Replacements in a minibinder for a STAS/SEC14 domain-containing protein

The target, a STAS/SEC14 domain-containing protein from Mesoflavibacter: MENPNQNQVREIFTTEIGKFYFLDRIVIGEIDHGATLTYQKSLEVIEKAKKMYGEKTNLAYISNRINPYSVRPTDWLKIYSLKKSNVVSFSIVTSSQSSWANLLLERYFCDTNVNVFNTLSKAISFSKTILDSLEQHKTKAS

The starting minibinder: SKEEVELRQKQLEELKKLVDQLYDELKEEGIPEDDEYFKKYKKFKKAVEKFEKEVEEMAEEVEEEEQ

Structure prediction before any mutation:
Amino acid sequence: MENPNQNQVREIFTTEIGKFYFLDRIVIGEIDHGATLTYQKSLEVIEKAKKMYGEKTNLAYISNRINPYSVRPTDWLKIYSLKKSNVVSFSIVTSSQSSWANLLLERYFCDTNVNVFNTLSKAISFSKTILDSLEQHKTKAS
Amino acid sequence: SKEEVELRQKQLEELKKLVDQLYDELKEEGIPEDDEYFKKYKKFKKAVEKFEKEVEEMAEEVEEEEQ
Repeated sequence: MENPNQNQVREIFTTEIGKFYFLDRIVIGEIDHGATLTYQKSLEVIEKAKKMYGEKTNLAYISNRINPYSVRPTDWLKIYSLKKSNVVSFSIVTSSQSSWANLLLERYFCDTNVNVFNTLSKAISFSKTILDSLEQHKTKAS
Repeated sequence: SKEEVELRQKQLEELKKLVDQLYDELKEEGIPEDDEYFKKYKKFKKAVEKFEKEVEEMAEEVEEEEQ
């Protein structure tokens, strides 16, 4: 797996459950081995992103799944039920074939297209493409 | 193809397990059936039932084409 620090990282937000790397309009999350991600912890990351980018900036989130970790289905439901997010692209990076059933669940709950990649660089490139496309649309509409 | 149908059937089986697990956890947390989370669960369960019907239709089409 590629190290996020090899990209233009603006800030690293270290929490009790993992590290979140803040790039230009892209947030990359790496959850610690054996941690439990909860709805409340996801809100902390969302608030940090608002401080970094403002509430109106379109963002892409990349879940870089380099470690096994736990999320209860109800926490997934609550996380994906957040309606006030400016996350317009959600990507998952995994090198294993595990958890494909959970990937299907995430795709059904997520209002935003969920894309799966086997490398971090592909996810970053895809995210930039989506973000750039939406910014061009906004410029033309105004 | 027959391989695509078999993948979809496996995906369906795992989704049905997740539907059951989600129900159990909502009940464990004491979330009432009129709550928005429970309503989303019901919509998810219904989507899985629709997916099951689609997979069954795909399986029938593959069998007809291979004959």

All structures and binding outcomes below are computed predictions, and none has been measured.

Trial 1. Q21I and E25D together underperform the starting design, our first template, in silico. On binder helix 1, Q21 rests against target P73, while E25 lies along target R72, P73 and T74 and hydrogen bonds to the T74 backbone. The variant has no reliable docked structure. The shorter aspartate may fall short of that backbone, though the isoleucine could also be responsible.

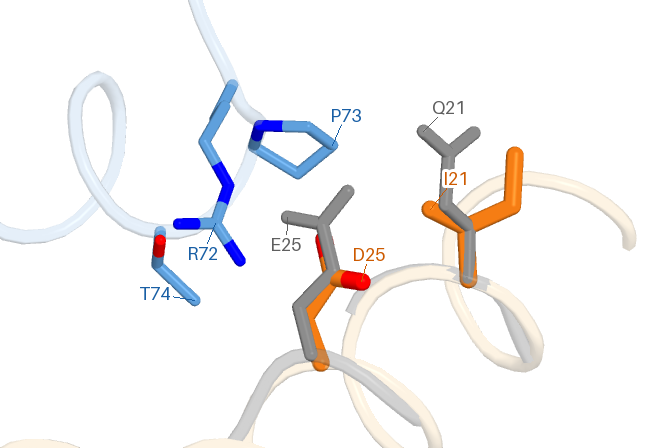
Q21I and E25D overlaid on the earlier pose near target R72, P73 and T74, with old side chains gray, new ones orange and target residues blue. Throughout, dashed lines are the polar contacts of just the one model drawn; the text goes by what most predictions agree on, which may be fewer bonds.

Trial 2. Combining L15K with L22I gives a predicted loss. In the template, binder L15 meets target L104 and Y108, and binder L22 sits among target P73, T74, L77 and F109. Lysine puts a charge beside greasy side chains, and isoleucine branches closer to the backbone. Either might disturb the fit, but the variant's placement is too uncertain to tell.

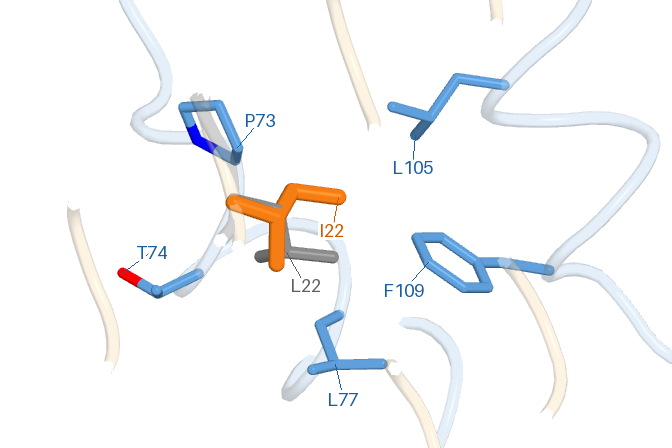
L22I overlaid on the earlier pose, with target P73, T74, L77, L105 and F109.

Trial 3. L18Y with E25K is disfavored by the calculation. Binder L18 lies against target A101 and L105, where a tyrosine ring may be too bulky, and lysine at 25 would bring a positive charge next to target R72. Both explanations are inferences, since no dependable pose emerges.

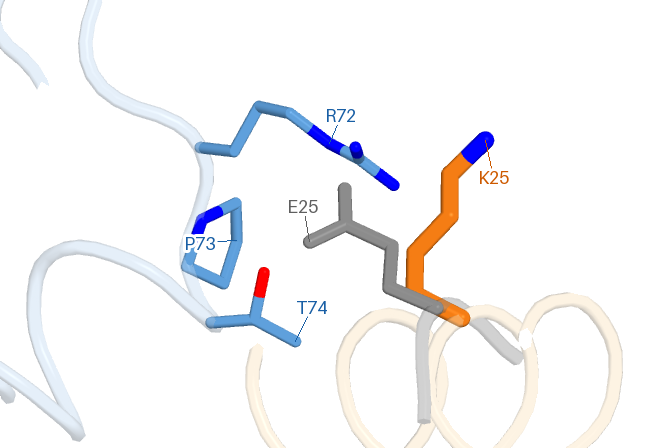
E25K overlaid on the earlier pose, with target R72, P73 and T74.

Trial 4. F51Y scores about level with the template and is not kept. Binder F51, on helix 2, only grazes target Y108, and the tyrosine makes no lasting contact. The added hydroxyl apparently finds nothing useful to do.

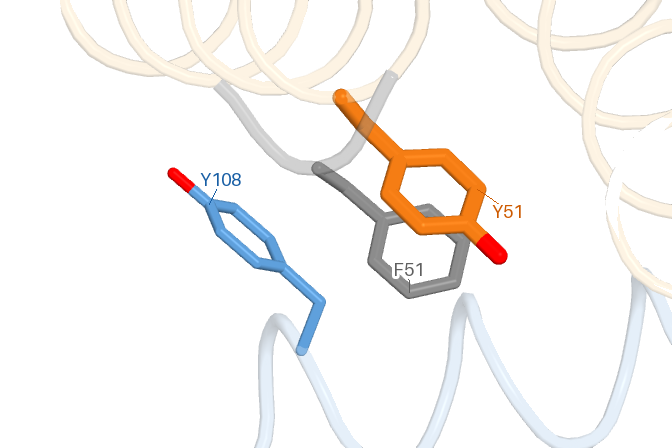
F51Y beside target Y108.

Trial 5. With L26A and E28R, the design is expected to be a weaker binder. Binder L26 leans on target T74, and binder E28 forms a salt bridge with target R72. Alanine offers less surface, and arginine would turn an attraction into a repulsion. The variant cannot be placed with confidence, and neither replacement can be blamed alone.

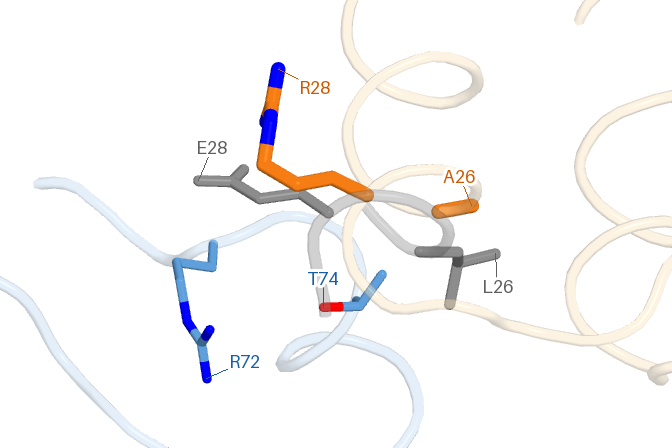
L26A and E28R with target R72 and T74.

Trial 6. K10V makes no appreciable difference in silico, so the template stands. Binder K10 lies against target W100, and the modelling does not settle where the valine variant sits. The tie suggests that the long lysine side chain contributes little here.

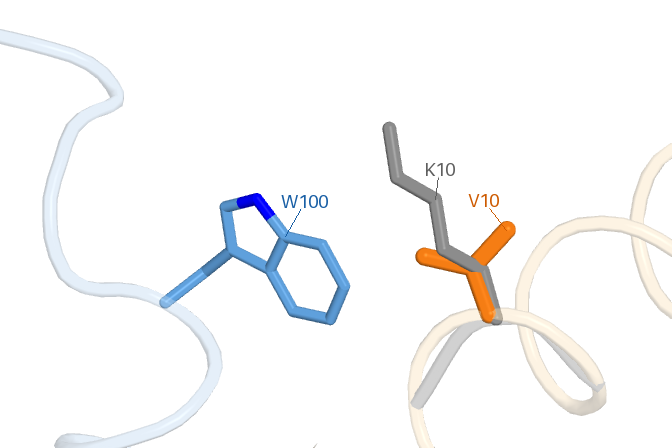
K10V overlaid on the earlier pose, with target W100.

Trial 7. L22T produces a large predicted gain and becomes the template. Binder L22 touched target P73, T74, L77 and F109, whereas threonine keeps only P73 and F109. Elsewhere, binder L15 now reaches target W100, and binder L18 reaches target N102. On helix 2, binder K40 stops leaning on target S81 and gains a hydrogen bond to the target F109 backbone. A smaller side chain at 22 plausibly lets both helices settle more snugly. That reading is compatible with trial 2, where isoleucine kept leucine's bulk.

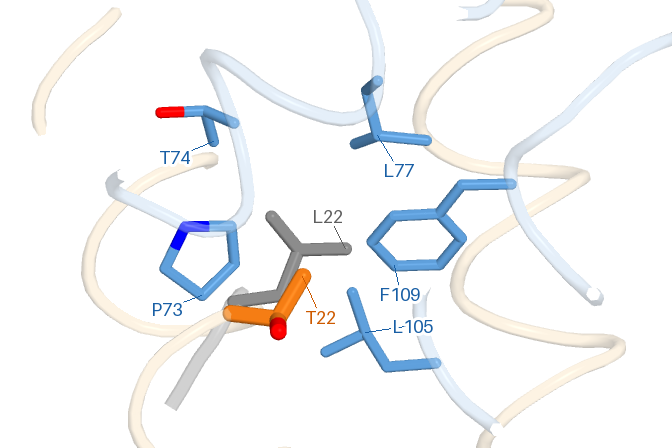
L22T with target P73, T74, L77, L105 and F109.

Trial 8. The pair E14L and K43Y scores far below the new template. Binder E14 only brushes target S99 and A101, and binder K43 hardly meets target Y108. Both replacements exchange a flexible, charged side chain for a more hydrophobic one, and no trustworthy complex results. Such light contacts do not explain so large a drop.

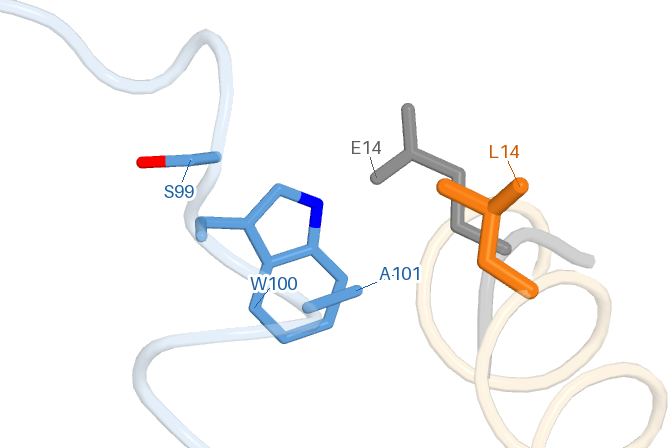
E14L with target S99, W100 and A101.

Trial 9. Y37E together with K40S brings a large predicted loss. On helix 2, binder Y37 covers target L77 and K78. Binder K40 lies across target L77 and F109, hydrogen bonds to the F109 backbone and forms a salt bridge with target D111. The variant's pose is unresolved, but glutamate lacks the ring's broad surface, and serine has neither lysine's reach nor its charge. Their separate costs are unknown.

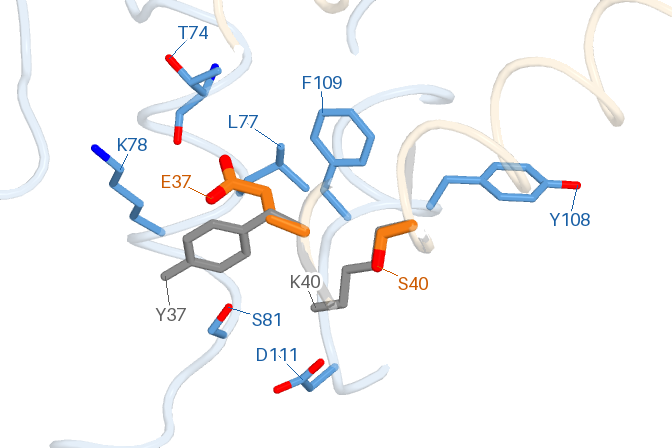
Y37E and K40S overlaid on the earlier pose, with target residues including L77, K78, F109 and D111.

Trial 10. Q21L and Y37M underperform the template by a wide margin in silico. The new side chains keep the old partners, target P73 for position 21 and target L77 and K78 for position 37. However, binder T22 loses target F109, and binder K40 gains a hydrogen bond to target S81, as it had in the starting design. This hints that the improved seating is partly undone, though by which replacement is unclear. Touching the same residues does not guarantee the same fit.

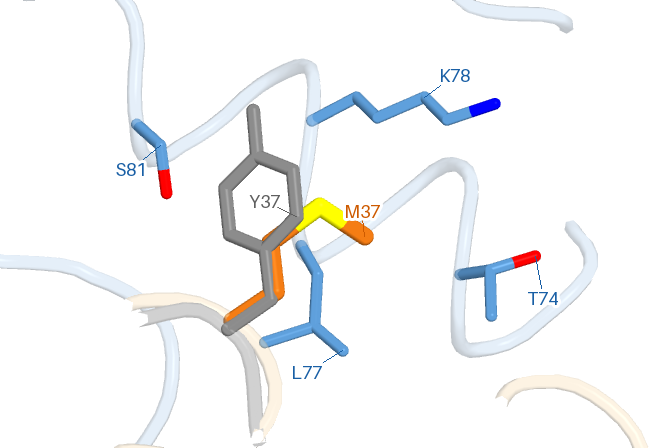
Y37M with target T74, L77, K78 and S81.

Trial 11. E29Q is disfavored by the calculation. Binder E29, at the end of helix 1, hydrogen bonds to target T74 and forms a salt bridge with target K78. Glutamine hydrogen bonds to both and rests against T74, but it carries no charge, and binder T22 again loses target F109. Since the two side chains are nearly the same size, the negative charge is probably what matters.

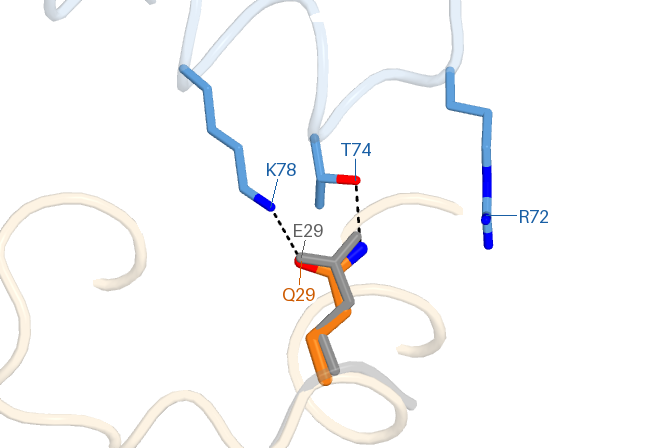
E29Q with target R72, T74 and K78.

Trial 12. E25I alone scores far below the template. By now binder E25 lies along target R72, P73 and T74, forms a salt bridge with R72, and hydrogen bonds to both the backbone and the side chain of T74. Isoleucine can make none of these polar interactions, and the variant finds no convincing pose. The glutamate looks like an anchor, which also fits the paired losses with aspartate and lysine.

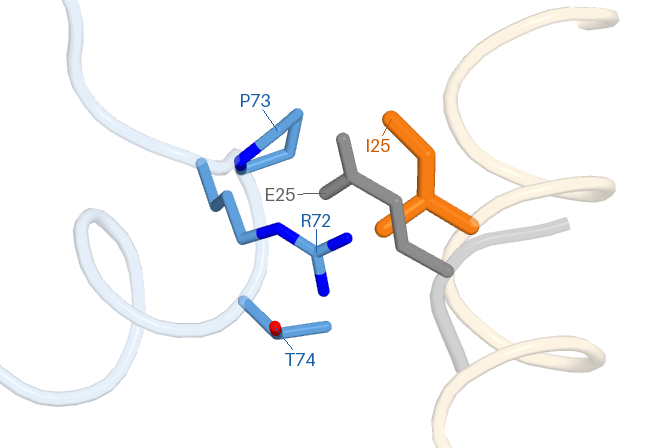
E25I with target R72, P73 and T74.

Trial 13. With L18S and E25M, the design is expected to be a much weaker binder. Binder L18 fills the space against target A101, N102 and L105, which serine is too small to cover. Methionine is long and flexible like glutamate, but cannot reproduce its bonds to target R72 and T74. The docking is uncertain, and both replacements may contribute.

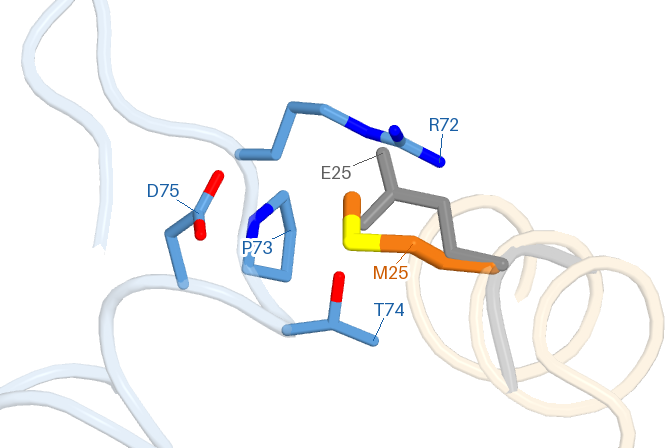
E25M overlaid on the earlier pose, with target R72, P73, T74 and D75.

Trial 14. E3A with K43R outperforms the template in silico, and both are carried forward. Binder position 3 has no stable contact with the target before or after, and arginine at 43 only skims target Y108, as lysine did. Alanine generally suits helices, and arginine's flat end can lie against aromatic rings, but the contacts neither explain the gain nor show which replacement supplies it.

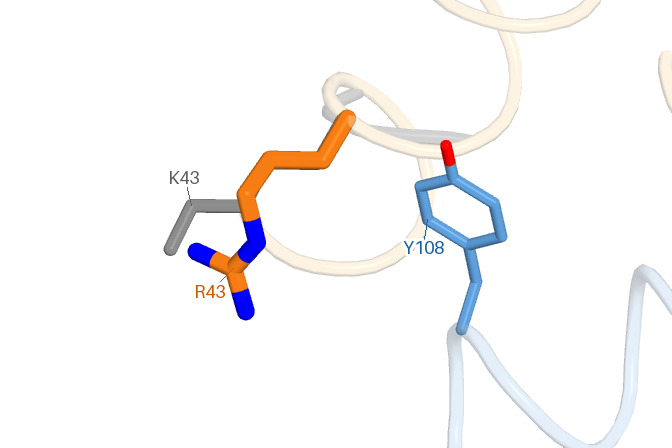
K43R beside target Y108.

Trial 15. E60A leaves the prediction essentially unchanged and is not adopted. Binder position 60 lies far along helix 2, where neither glutamate nor alanine engages the target, so removing the charge plausibly matters little.

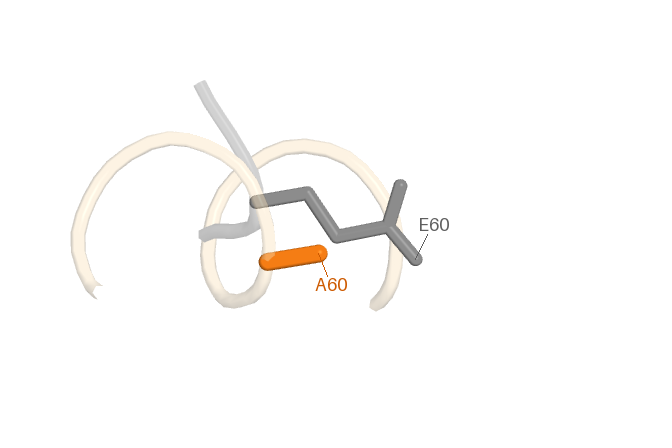
E60A, with no target residue near enough to be drawn.

Trial 16. L15A is favored by the calculation and joins the template. Binder L15 lay against target A101 and L104, while alanine just brushes A101. On the other helix, binder R43 now rests properly against target Y108. As at position 22, trimming a leucine seems to let neighboring residues fit better. The lysine tried here in trial 2 would not have freed that room.

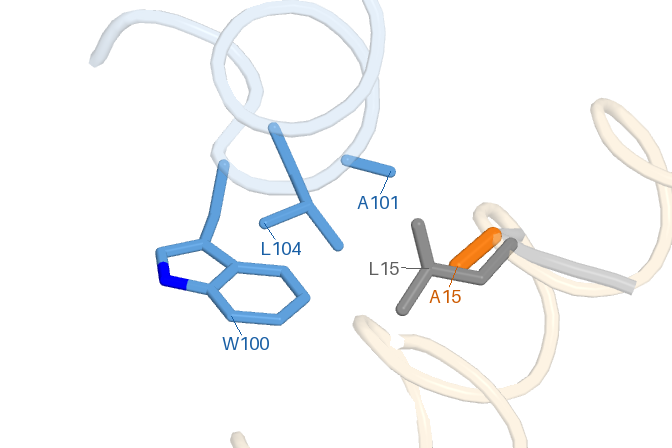
L15A with target W100, A101 and L104.

Trial 17. L18S, this time by itself, gives a large predicted loss. Binder L18 still sits against target A101, N102 and L105, and the serine variant cannot be docked reliably. Shrinking a leucine is therefore no general recipe: this one probably supplies hydrophobic contact that the interface needs. With the tyrosine of trial 3 in mind, a medium-sized nonpolar side chain seems the best fit.

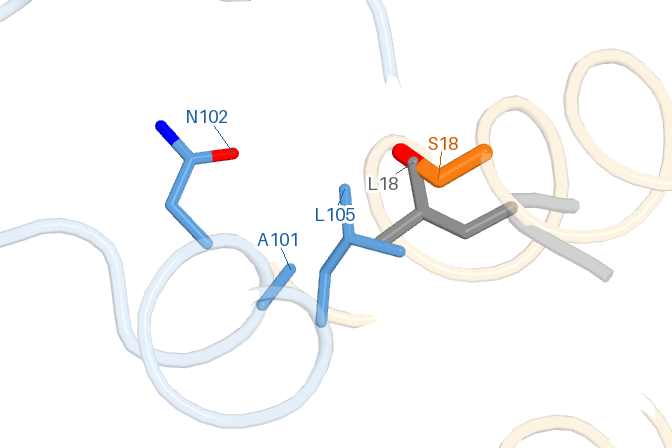
L18S with target A101, N102 and L105.

Trial 18. E14D scores about the same as the template, which is retained. Binder E14 hydrogen bonds to target S99, while the shorter aspartate loses that bond and only lightly touches target A101. The bond appears dispensable. Both side chains are acidic, so this does not show whether leucine caused the loss in trial 8.

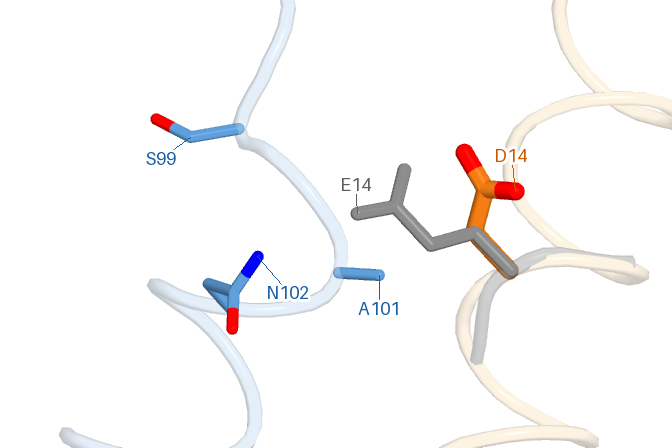
E14D with target S99, A101 and N102.

The best design overall is the template from trial 16, carrying E3A, L15A, L22T and K43R. It scores far above the start, and its interface is predicted with confidence.

Its sequence: SKAEVELRQKQLEEAKKLVDQTYDELKEEGIPEDDEYFKKYKRFKKAVEKFEKEVEEMAEEVEEEEQ

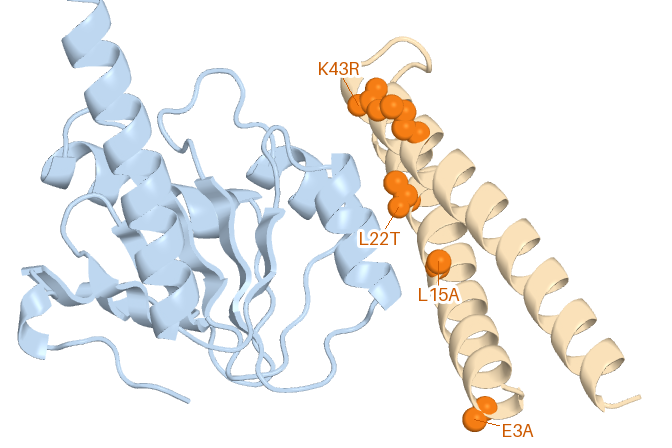
The whole final complex, with the target pale blue, the binder pale orange and the side chains that differ from the start as orange spheres.

For this target, the predictions favor acidic residues at the end of binder helix 1, facing target R72, T74 and K78. Glutamate at 25 has the strongest support, and glutamate at 29 is preferred over its neutral counterpart. E28 also pairs with target R72, although it was only changed alongside L26.

Against the target's hydrophobic face, the calculations favor leucine at binder 18, next to target A101 and L105, flanked by smaller side chains: alanine at 15 and threonine at 22. On binder helix 2, the favored design has Y37 over target L77 and K78, K40 reaching target F109 and D111, and R43 against target Y108, each supported by paired replacements only. Binder F44 lies on target L104, L105, Y108 and F109, but was never varied. Binder positions 10, 14, 51 and 60 each tolerate the one replacement tried there alone.

The predictions argue against removing the charge at 25 or 29, putting serine at 18, or restoring leucine's bulk at 15 or 22. Changing Y37 together with Q21 or K40 is also strongly disfavored.